Q: How does a binder grip a surface that mixes charges and exposed backbone with small hydrophobic patches? That is the problem posed by this site on a bacterial RNA-binding protein.

Target: MDDEKDVRIDKWLWAARFFKTRSIAAQAVTGGKVHGNGVRVKPSRNVQLGDILTIRCGDWQYVVAVRGISSRRGPAAEARKLYEETAESVNTRERQREDRRLLGPGPIAPSGRPSKRDRRLIRSFTGKEE

Starting binder: MSKEEFHRERARINFYYYDKYNALVRALMAEEKKDPDSPLAKRLKREVSETFEEWQEALRRLKREARKQQ

Here is the predicted structure of the unmutated complex.
Amino acid sequence: MDDEKDVRIDKWLWAARFFKTRSIAAQAVTGGKVHGNGVRVKPSRNVQLGDILTIRCGDWQYVVAVRGISSRRGPAAEARKLYEETAESVNTRERQREDRRLLGPGPIAPSGRPSKRDRRLIRSFTGKEE
Amino acid sequence: MSKEEFHRERARINFYYYDKYNALVRALMAEEKKDPDSPLAKRLKREVSETFEEWQEALRRLKREARKQQ
């Protein structure tokens, strides 16, 4: 029996290592930190291959495509196989980490802000349904 | 079209275009670090935009096809 077809998004987020525990993942989803294909999702929504997810983890934002479905939390290398993050999402986080290291702490308003290209991608899924 | 068929087709479209789009964006970012005004950077900007529009059109076409069966 292949249980990979019916994996809840809160469990998937934990398995993919975006959150340390399932409880924290569920709280993030309930709190509106996670959108699937541009729509706010419930924790019980099953993840599907090809979903485009926007995930807020504290000060950081990730834009990813779901490439694998698993209910198991393996090591980090296996978890990274479950998704593909956009190049701009990765670059934004790396630049913000480097800025913090060089400039020190300050208001972190831009750290959770998606790139211009990521905002266009996100909006294309949240636009008015015909 | 069934719900399962719709999800399968959306996944196929998203995987194809997400991969293509991100590969082009990676190439563009690498070229922009060297020379943001180069002919290659300009071509890659066009290809990124064209790929995005093709992606959205493919998704719109899928939605129209799904509605025909309701």
């Amino acid at each position: 029996m292949d249980d990979e077809k019916d994996v809840r998004i809160d469990k998937w987020l934990w398995a993919a290592r975006f959150f340390k525990t399932r409880s924290i993942a569920a709280q993030a989803v309930t709190g509106g930190k996670v959108h699937g294909n541009g729509v706010r999702v419930k924790p019980s929504r099953n993840v599907q291959l090809g979903d485009i997810l926007t995930i807020r983890c504290g000060d950081w934002q990730y834009v990813v495509a779901v490439r694998g479905i698993s209910s198991r939390r393996g090591p980090a290398a296996e978890a990274r196989k479950l998704y593909e993050e956009t190049a701009e999402s990765v670059n934004t986080r790396e630049r913000q980490r480097e800025d913090r290291r060089l400039l020190g702490p300050g208001p972190i308003a831009p750290s959770g802000r998606p790139s211009k290209r990521d905002r266009r991608l996100i909006r294309s899924f949240t636009g008015k349904e015909e | 079209m069934s719900k399962e068929e719709f999800h399968r087709e959306r996944a196929r479209i998203n995987f194809y275009y997400y991969d293509k789009y991100n590969a082009l964006v990676r190439a563009l970012m690498a070229e922009e670090k060297k020379d943001p005004d180069s002919p290659l950077a300009k071509r890659l900007k066009r290809e990124v935009s064209e790929t995005f529009e093709e992606w959205q059109e493919a998704l719109r076409r899928l939605k129209r096809e799904a509605r025909k069966q309701q």

A: It has to match each patch, here from two helices. All structures and shifts in binding are computed, and no measurement confirms them.

Q: The first trial is N14E. In helix 1, the binder's N14 hydrogen-bonds to the backbone of target G50. What is the predicted verdict?

A: Unfavourable, with no reliable pose. Glutamate cannot donate a hydrogen bond as asparagine does, which may explain it.

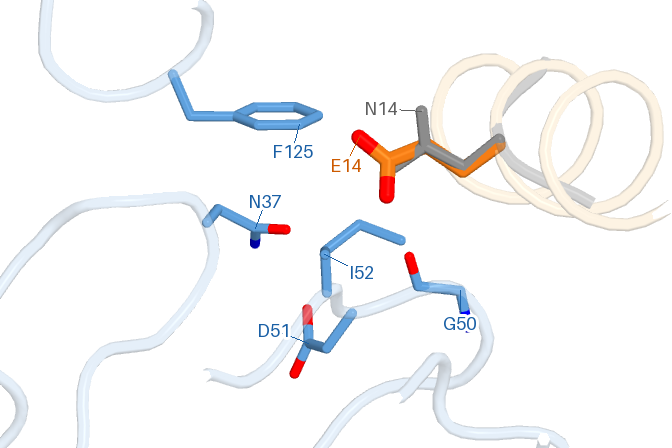
N14E laid onto the earlier pose near target G50, D51 and I52, with the old side chain gray, the new orange and the target blue. Dashes in these pictures mark polar contacts in a single prediction; the text follows the consensus of the predictions, so the two can differ.

Q: Binder D19 and helix 2's E53 form salt bridges with target R67 and R120, while binder N22 touches target T86. With D19E, N22Q and E53D, does predicted binding go down?

A: Yes, and the placement becomes uncertain. The chemical groups stay the same, so altered reach may matter.

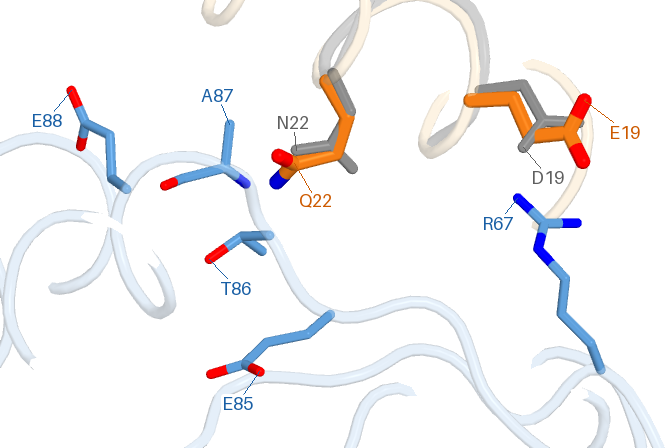
D19E and N22Q laid onto the earlier pose near target R67 and T86.

Q: Binder F15 rests on target L49, G50, V66 and R67. Binder Y18 contacts target I52, A65, E84 and T86, partly through backbone hydrogen bonds, and binder F52 meets target R120, L121 and S124. How does F15H, Y18R, F52L rank?

A: Below the running best in the prediction, with no dependable pose. Lost aromatic packing is plausible, but no single change can be blamed.

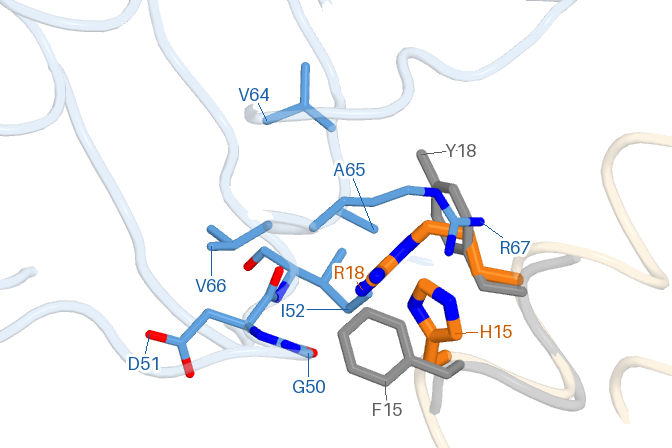
Y18R and F15H laid onto the earlier pose near target I52, A65, V66 and R67.

Q: Y18Q alters that same tyrosine, and Q56E replaces a glutamine hydrogen-bonded to target S124. Which is expected to bind more tightly, variant or running best?

A: The running best. The variant finds no clear placement, perhaps because it gives up hydrophobic surface or adds an unpartnered charge.

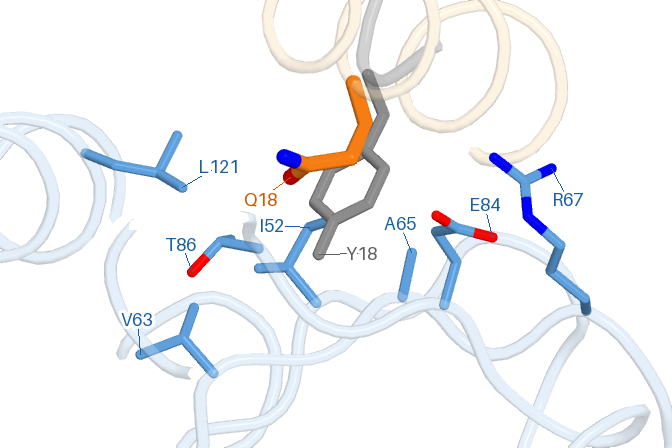
Y18Q laid onto the earlier pose near target I52, A65, E84 and T86.

Q: What is the verdict on H7Y with D19E, where the old residues touch target Q48 and R67 respectively?

A: Unfavourable: predicted binding falls, and the pose is uncertain. D19E has now lost twice, though never alone.

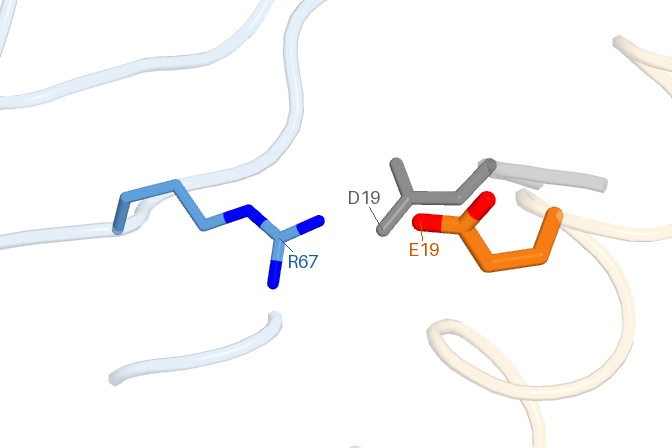
D19E beside target R67.

Q: Binder M29 lies against target A87, E88 and N91. With M29Y, does modelled binding go down?

A: No, it goes up, and M29Y carries forward. The tyrosine keeps contact with target E88 and N91 and hydrogen-bonds to target D118. That bond probably helps, although helix 2 loses some packing.

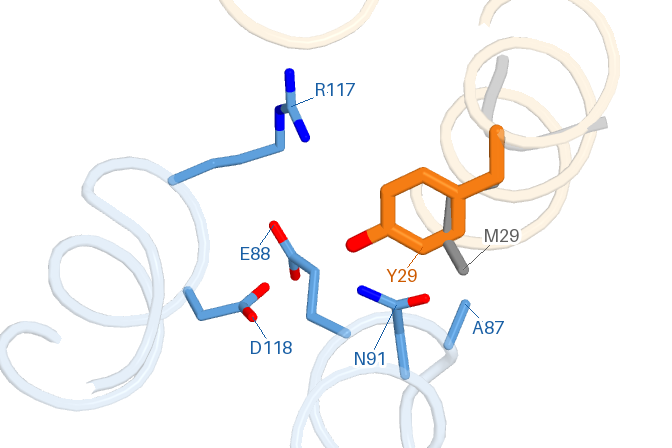
M29Y among target A87, E88, N91 and D118.

Q: Binder V25 sits against target A87 and E88. Where does V25R rank?

A: Far below the running best in predicted binding, with no trustworthy pose. Arginine may be too bulky here, despite the nearby acid.

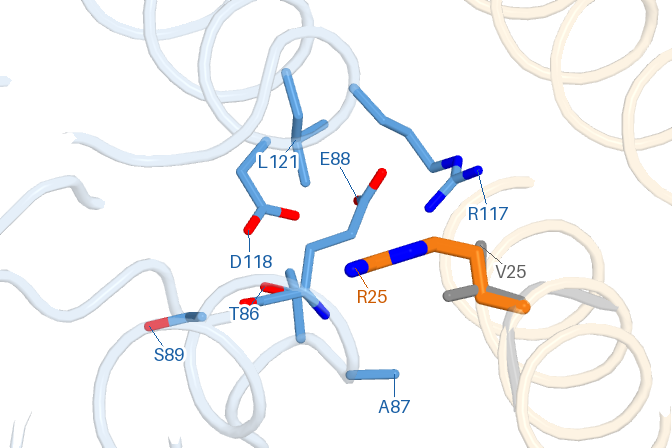
V25R laid onto the earlier pose near target A87 and E88.

Q: F15A trims the ring on target L49, G50 and R67, and Y21D replaces a tyrosine hydrogen-bonded to target E88. Which design is predicted to bind more tightly?

A: The running best, by far. The variant has no settled pose. Lost packing and repulsion from target E88 could both contribute.

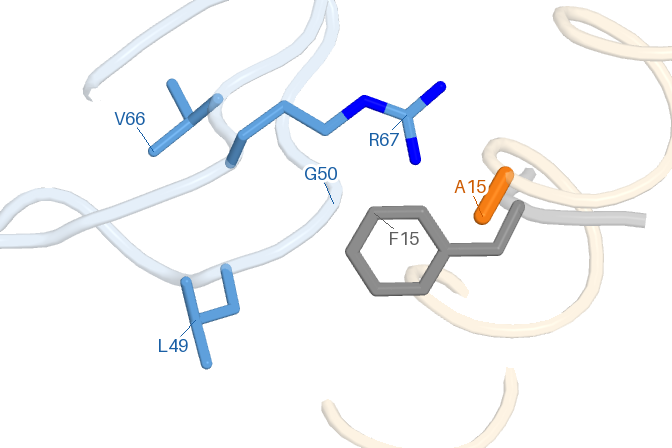
F15A laid onto the earlier pose near target L49, G50, V66 and R67.

Q: What verdict goes to E53T, at the salt bridge with target R120?

A: Neutral: predicted binding is about flat, so the running best stays. Threonine only grazes that arginine, suggesting the bridge adds little.

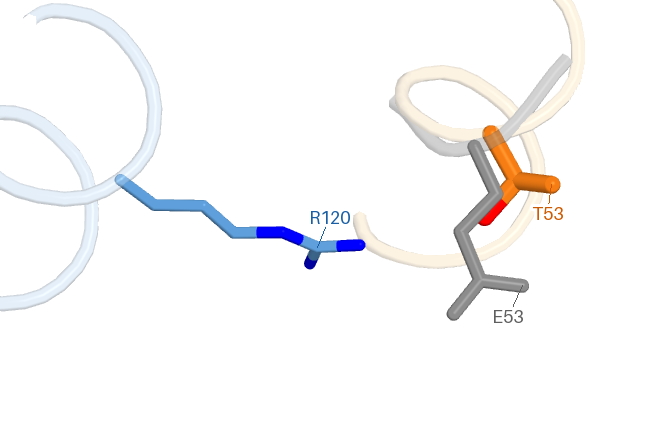
E53T beside target R120.

Q: Binder Y29 meets target E88, N91 and D118, while binder E32 has no steady partner. With Y29K and E32Q, does computed binding drop?

A: Yes, steeply, leaving no credible pose. Losing the tyrosine's contacts is the likelier cause, though it is not isolated.

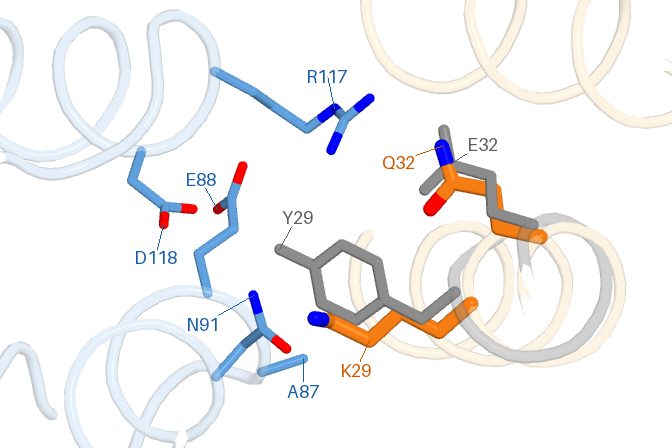
Y29K and E32Q laid onto the earlier pose near target E88, N91 and D118.

Q: How does F15M, D19G, V25I rank? The old residues contact the target's L49 patch, R67 and the A87–E88 stretch respectively.

A: Far below the running best in the prediction, and its placement is unresolved. Glycine may loosen the helix, and either hydrophobic replacement may fit poorly.

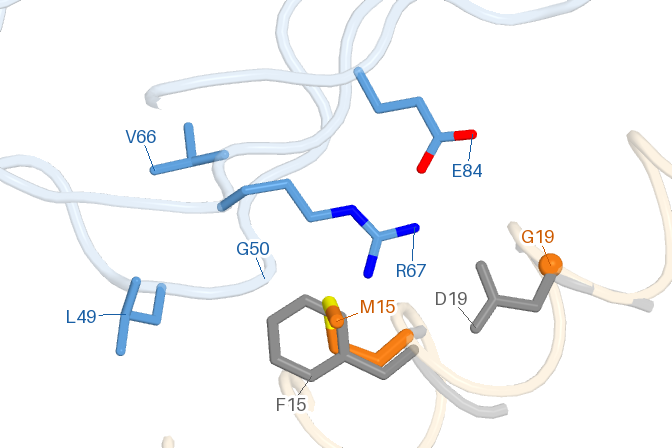
F15M and D19G laid onto the earlier pose near target L49, V66 and R67.

Q: Take H7Y with Y18L. The histidine touches target Q48, and the old tyrosine touches target I52 and A65 and hydrogen-bonds to the backbone of target E84 and T86. Which design is expected to bind more tightly?

A: The variant, by a wide margin, and both changes carry forward. Binder Y7 keeps the Q48 contact, binder L18 nestles against target E84 and T86, and binder N22 gains a hydrogen bond to target E85's backbone. Compact leucine may let the helix seat better, but neither change is isolated.

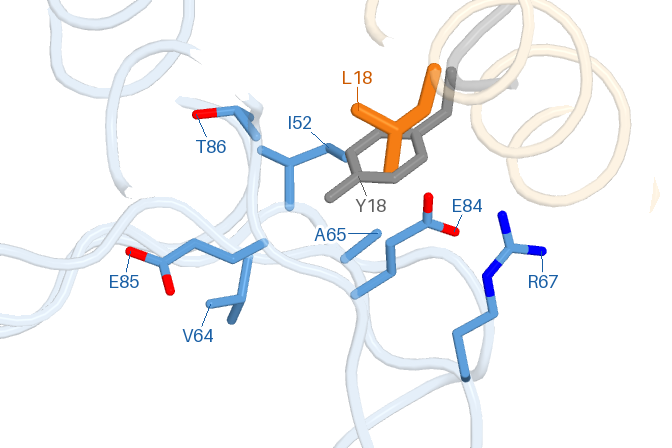
Y18L among target I52, A65, E84 and T86.

Q: Binder R10 pairs with target D51, binder N22 bonds to the backbone of target E85 and A87, and binder Y29 touches target E88 and N91. What is the verdict on R10I, N22S, Y29Q?

A: Strongly unfavourable in the prediction, with no reliable pose. Disturbing these contacts together may be too costly.

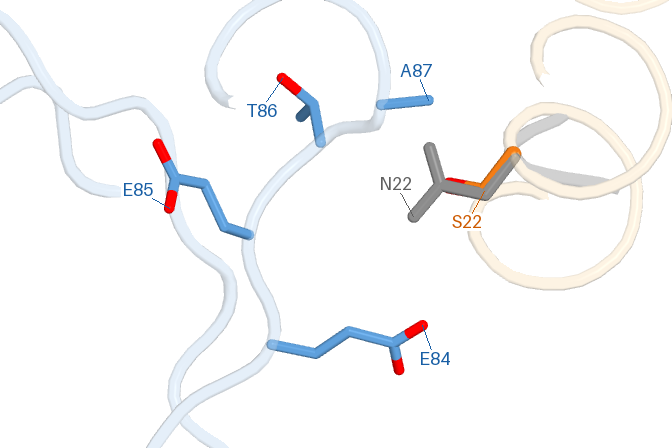
N22S laid onto the earlier pose near target E85, T86 and A87.

Q: Binder Y21 hydrogen-bonds to target E88, binder F52 lies on target R120, L121 and S124, and binder Q56 skims target S124 and F125. With Y21S, F52H and Q56M, does predicted binding go down?

A: No, it rises, and all three carry forward. Serine makes little contact, histidine takes over the bond to target E88 while touching L121, and methionine covers target S124 and F125. The smaller serine may make room for this handover.

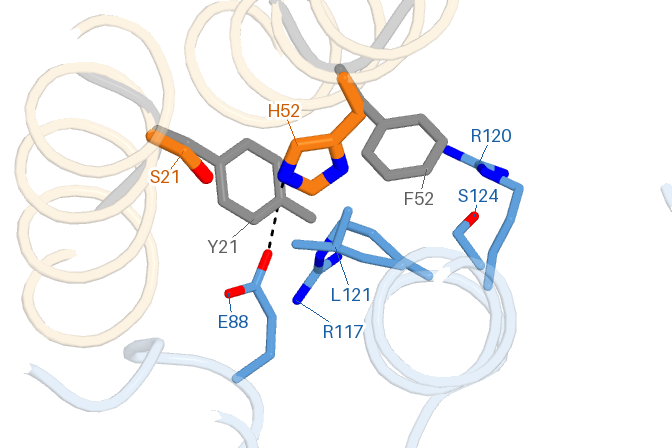
F52H and Y21S near target E88, R120 and L121.

Q: How does the reversal H52F rank, given the histidine's contacts with target E88 and L121?

A: Below the running best in modelled binding. Phenylalanine touches target R117, R120 and L121 but cannot bond to E88, and binder L28 and E32 lose target R117. Histidine is favoured in this setting, probably for its hydrogen bond.

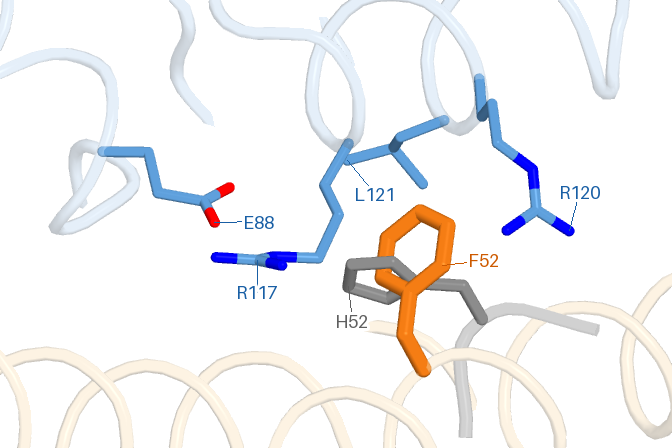
H52F among target E88, R117, R120 and L121.

Q: Binder D19 pairs with target R67 but sits near the like-charged target E84. Which is predicted to bind more tightly, D19Y or the running best?

A: Neither; they look about equal, so aspartate stays. Tyrosine leans on target E84, and new packing with less repulsion may offset the lost bridge.

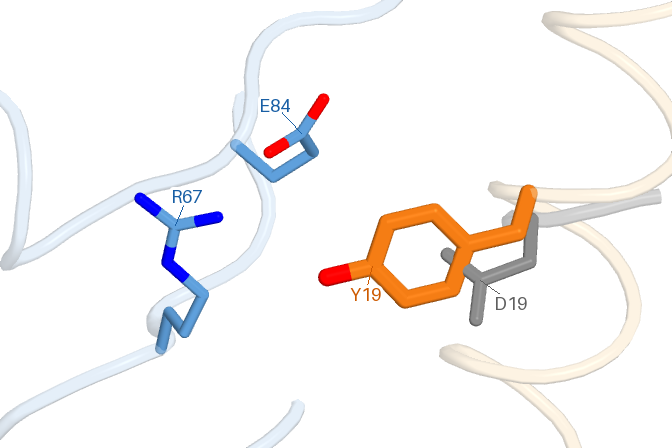
D19Y near target R67 and E84.

Q: Binder A11 brushes target L49 and G50, and binder Y29 touches target N91 and bonds to D118. What is the verdict on A11V with Y29K?

A: Predicted binding falls sharply. Valine still makes little contact, lysine pairs with target E94, and the pose shifts, pulling binder F15 off target L49 and V66. The new bridge apparently cannot compensate, though either change could drive the shift.

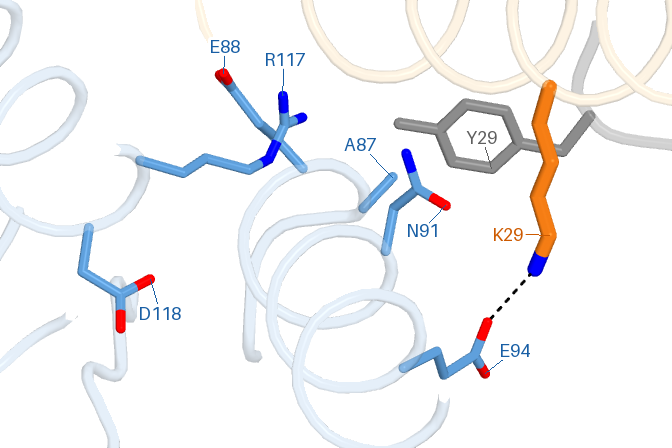
Y29K near target N91, E94 and D118.

Q: Binder R26 only grazes target E84, E85 and A87. With R26V, does expected binding go down?

A: No, it holds about steady, and the running best stays. Valine just brushes target A87, so this position seems to contribute little.

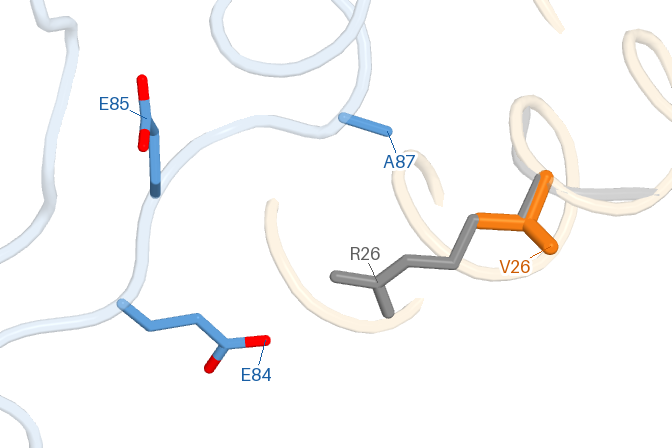
R26V near target E84, E85 and A87.

Q: Which design is best overall?

A: The one carrying H7Y, Y18L, Y21S, M29Y, F52H and Q56M, predicted to bind far better than the start, with a confidently modelled interface.

Its sequence: MSKEEFYRERARINFYYLDKSNALVRALYAEEKKDPDSPLAKRLKREVSETHEEWMEALRRLKREARKQQ

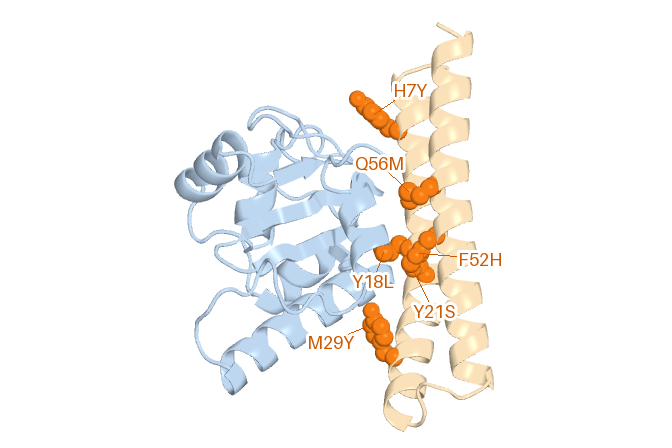
The final complex, with the target pale blue, the binder pale orange and changed side chains as orange spheres.

Q: What does this target want from a binder?

A: Along helix 1, the predictions favour binder N14 and N22 as amides bonding to target backbone, compact V25 against target A87 and E88, and Y29 reaching target D118. They also favour binder F15 on the target's L49–V66 patch and L18, alongside Y7, against target E84 and T86, though evidence for these and N22 comes from combined changes.

On helix 2, they favour binder H52 bonding to target E88, with a small serine at binder position 21, and hydrophobic W55 and M56 around target L121 and F125.

They disfavour an acid at binder position 14, arginine at 25 and, less certainly, lysine at 29. Binder positions 19, 26 and 53 each tolerate losing their charge, so close fit and well-placed hydrogen bonds appear to matter more than those salt bridges.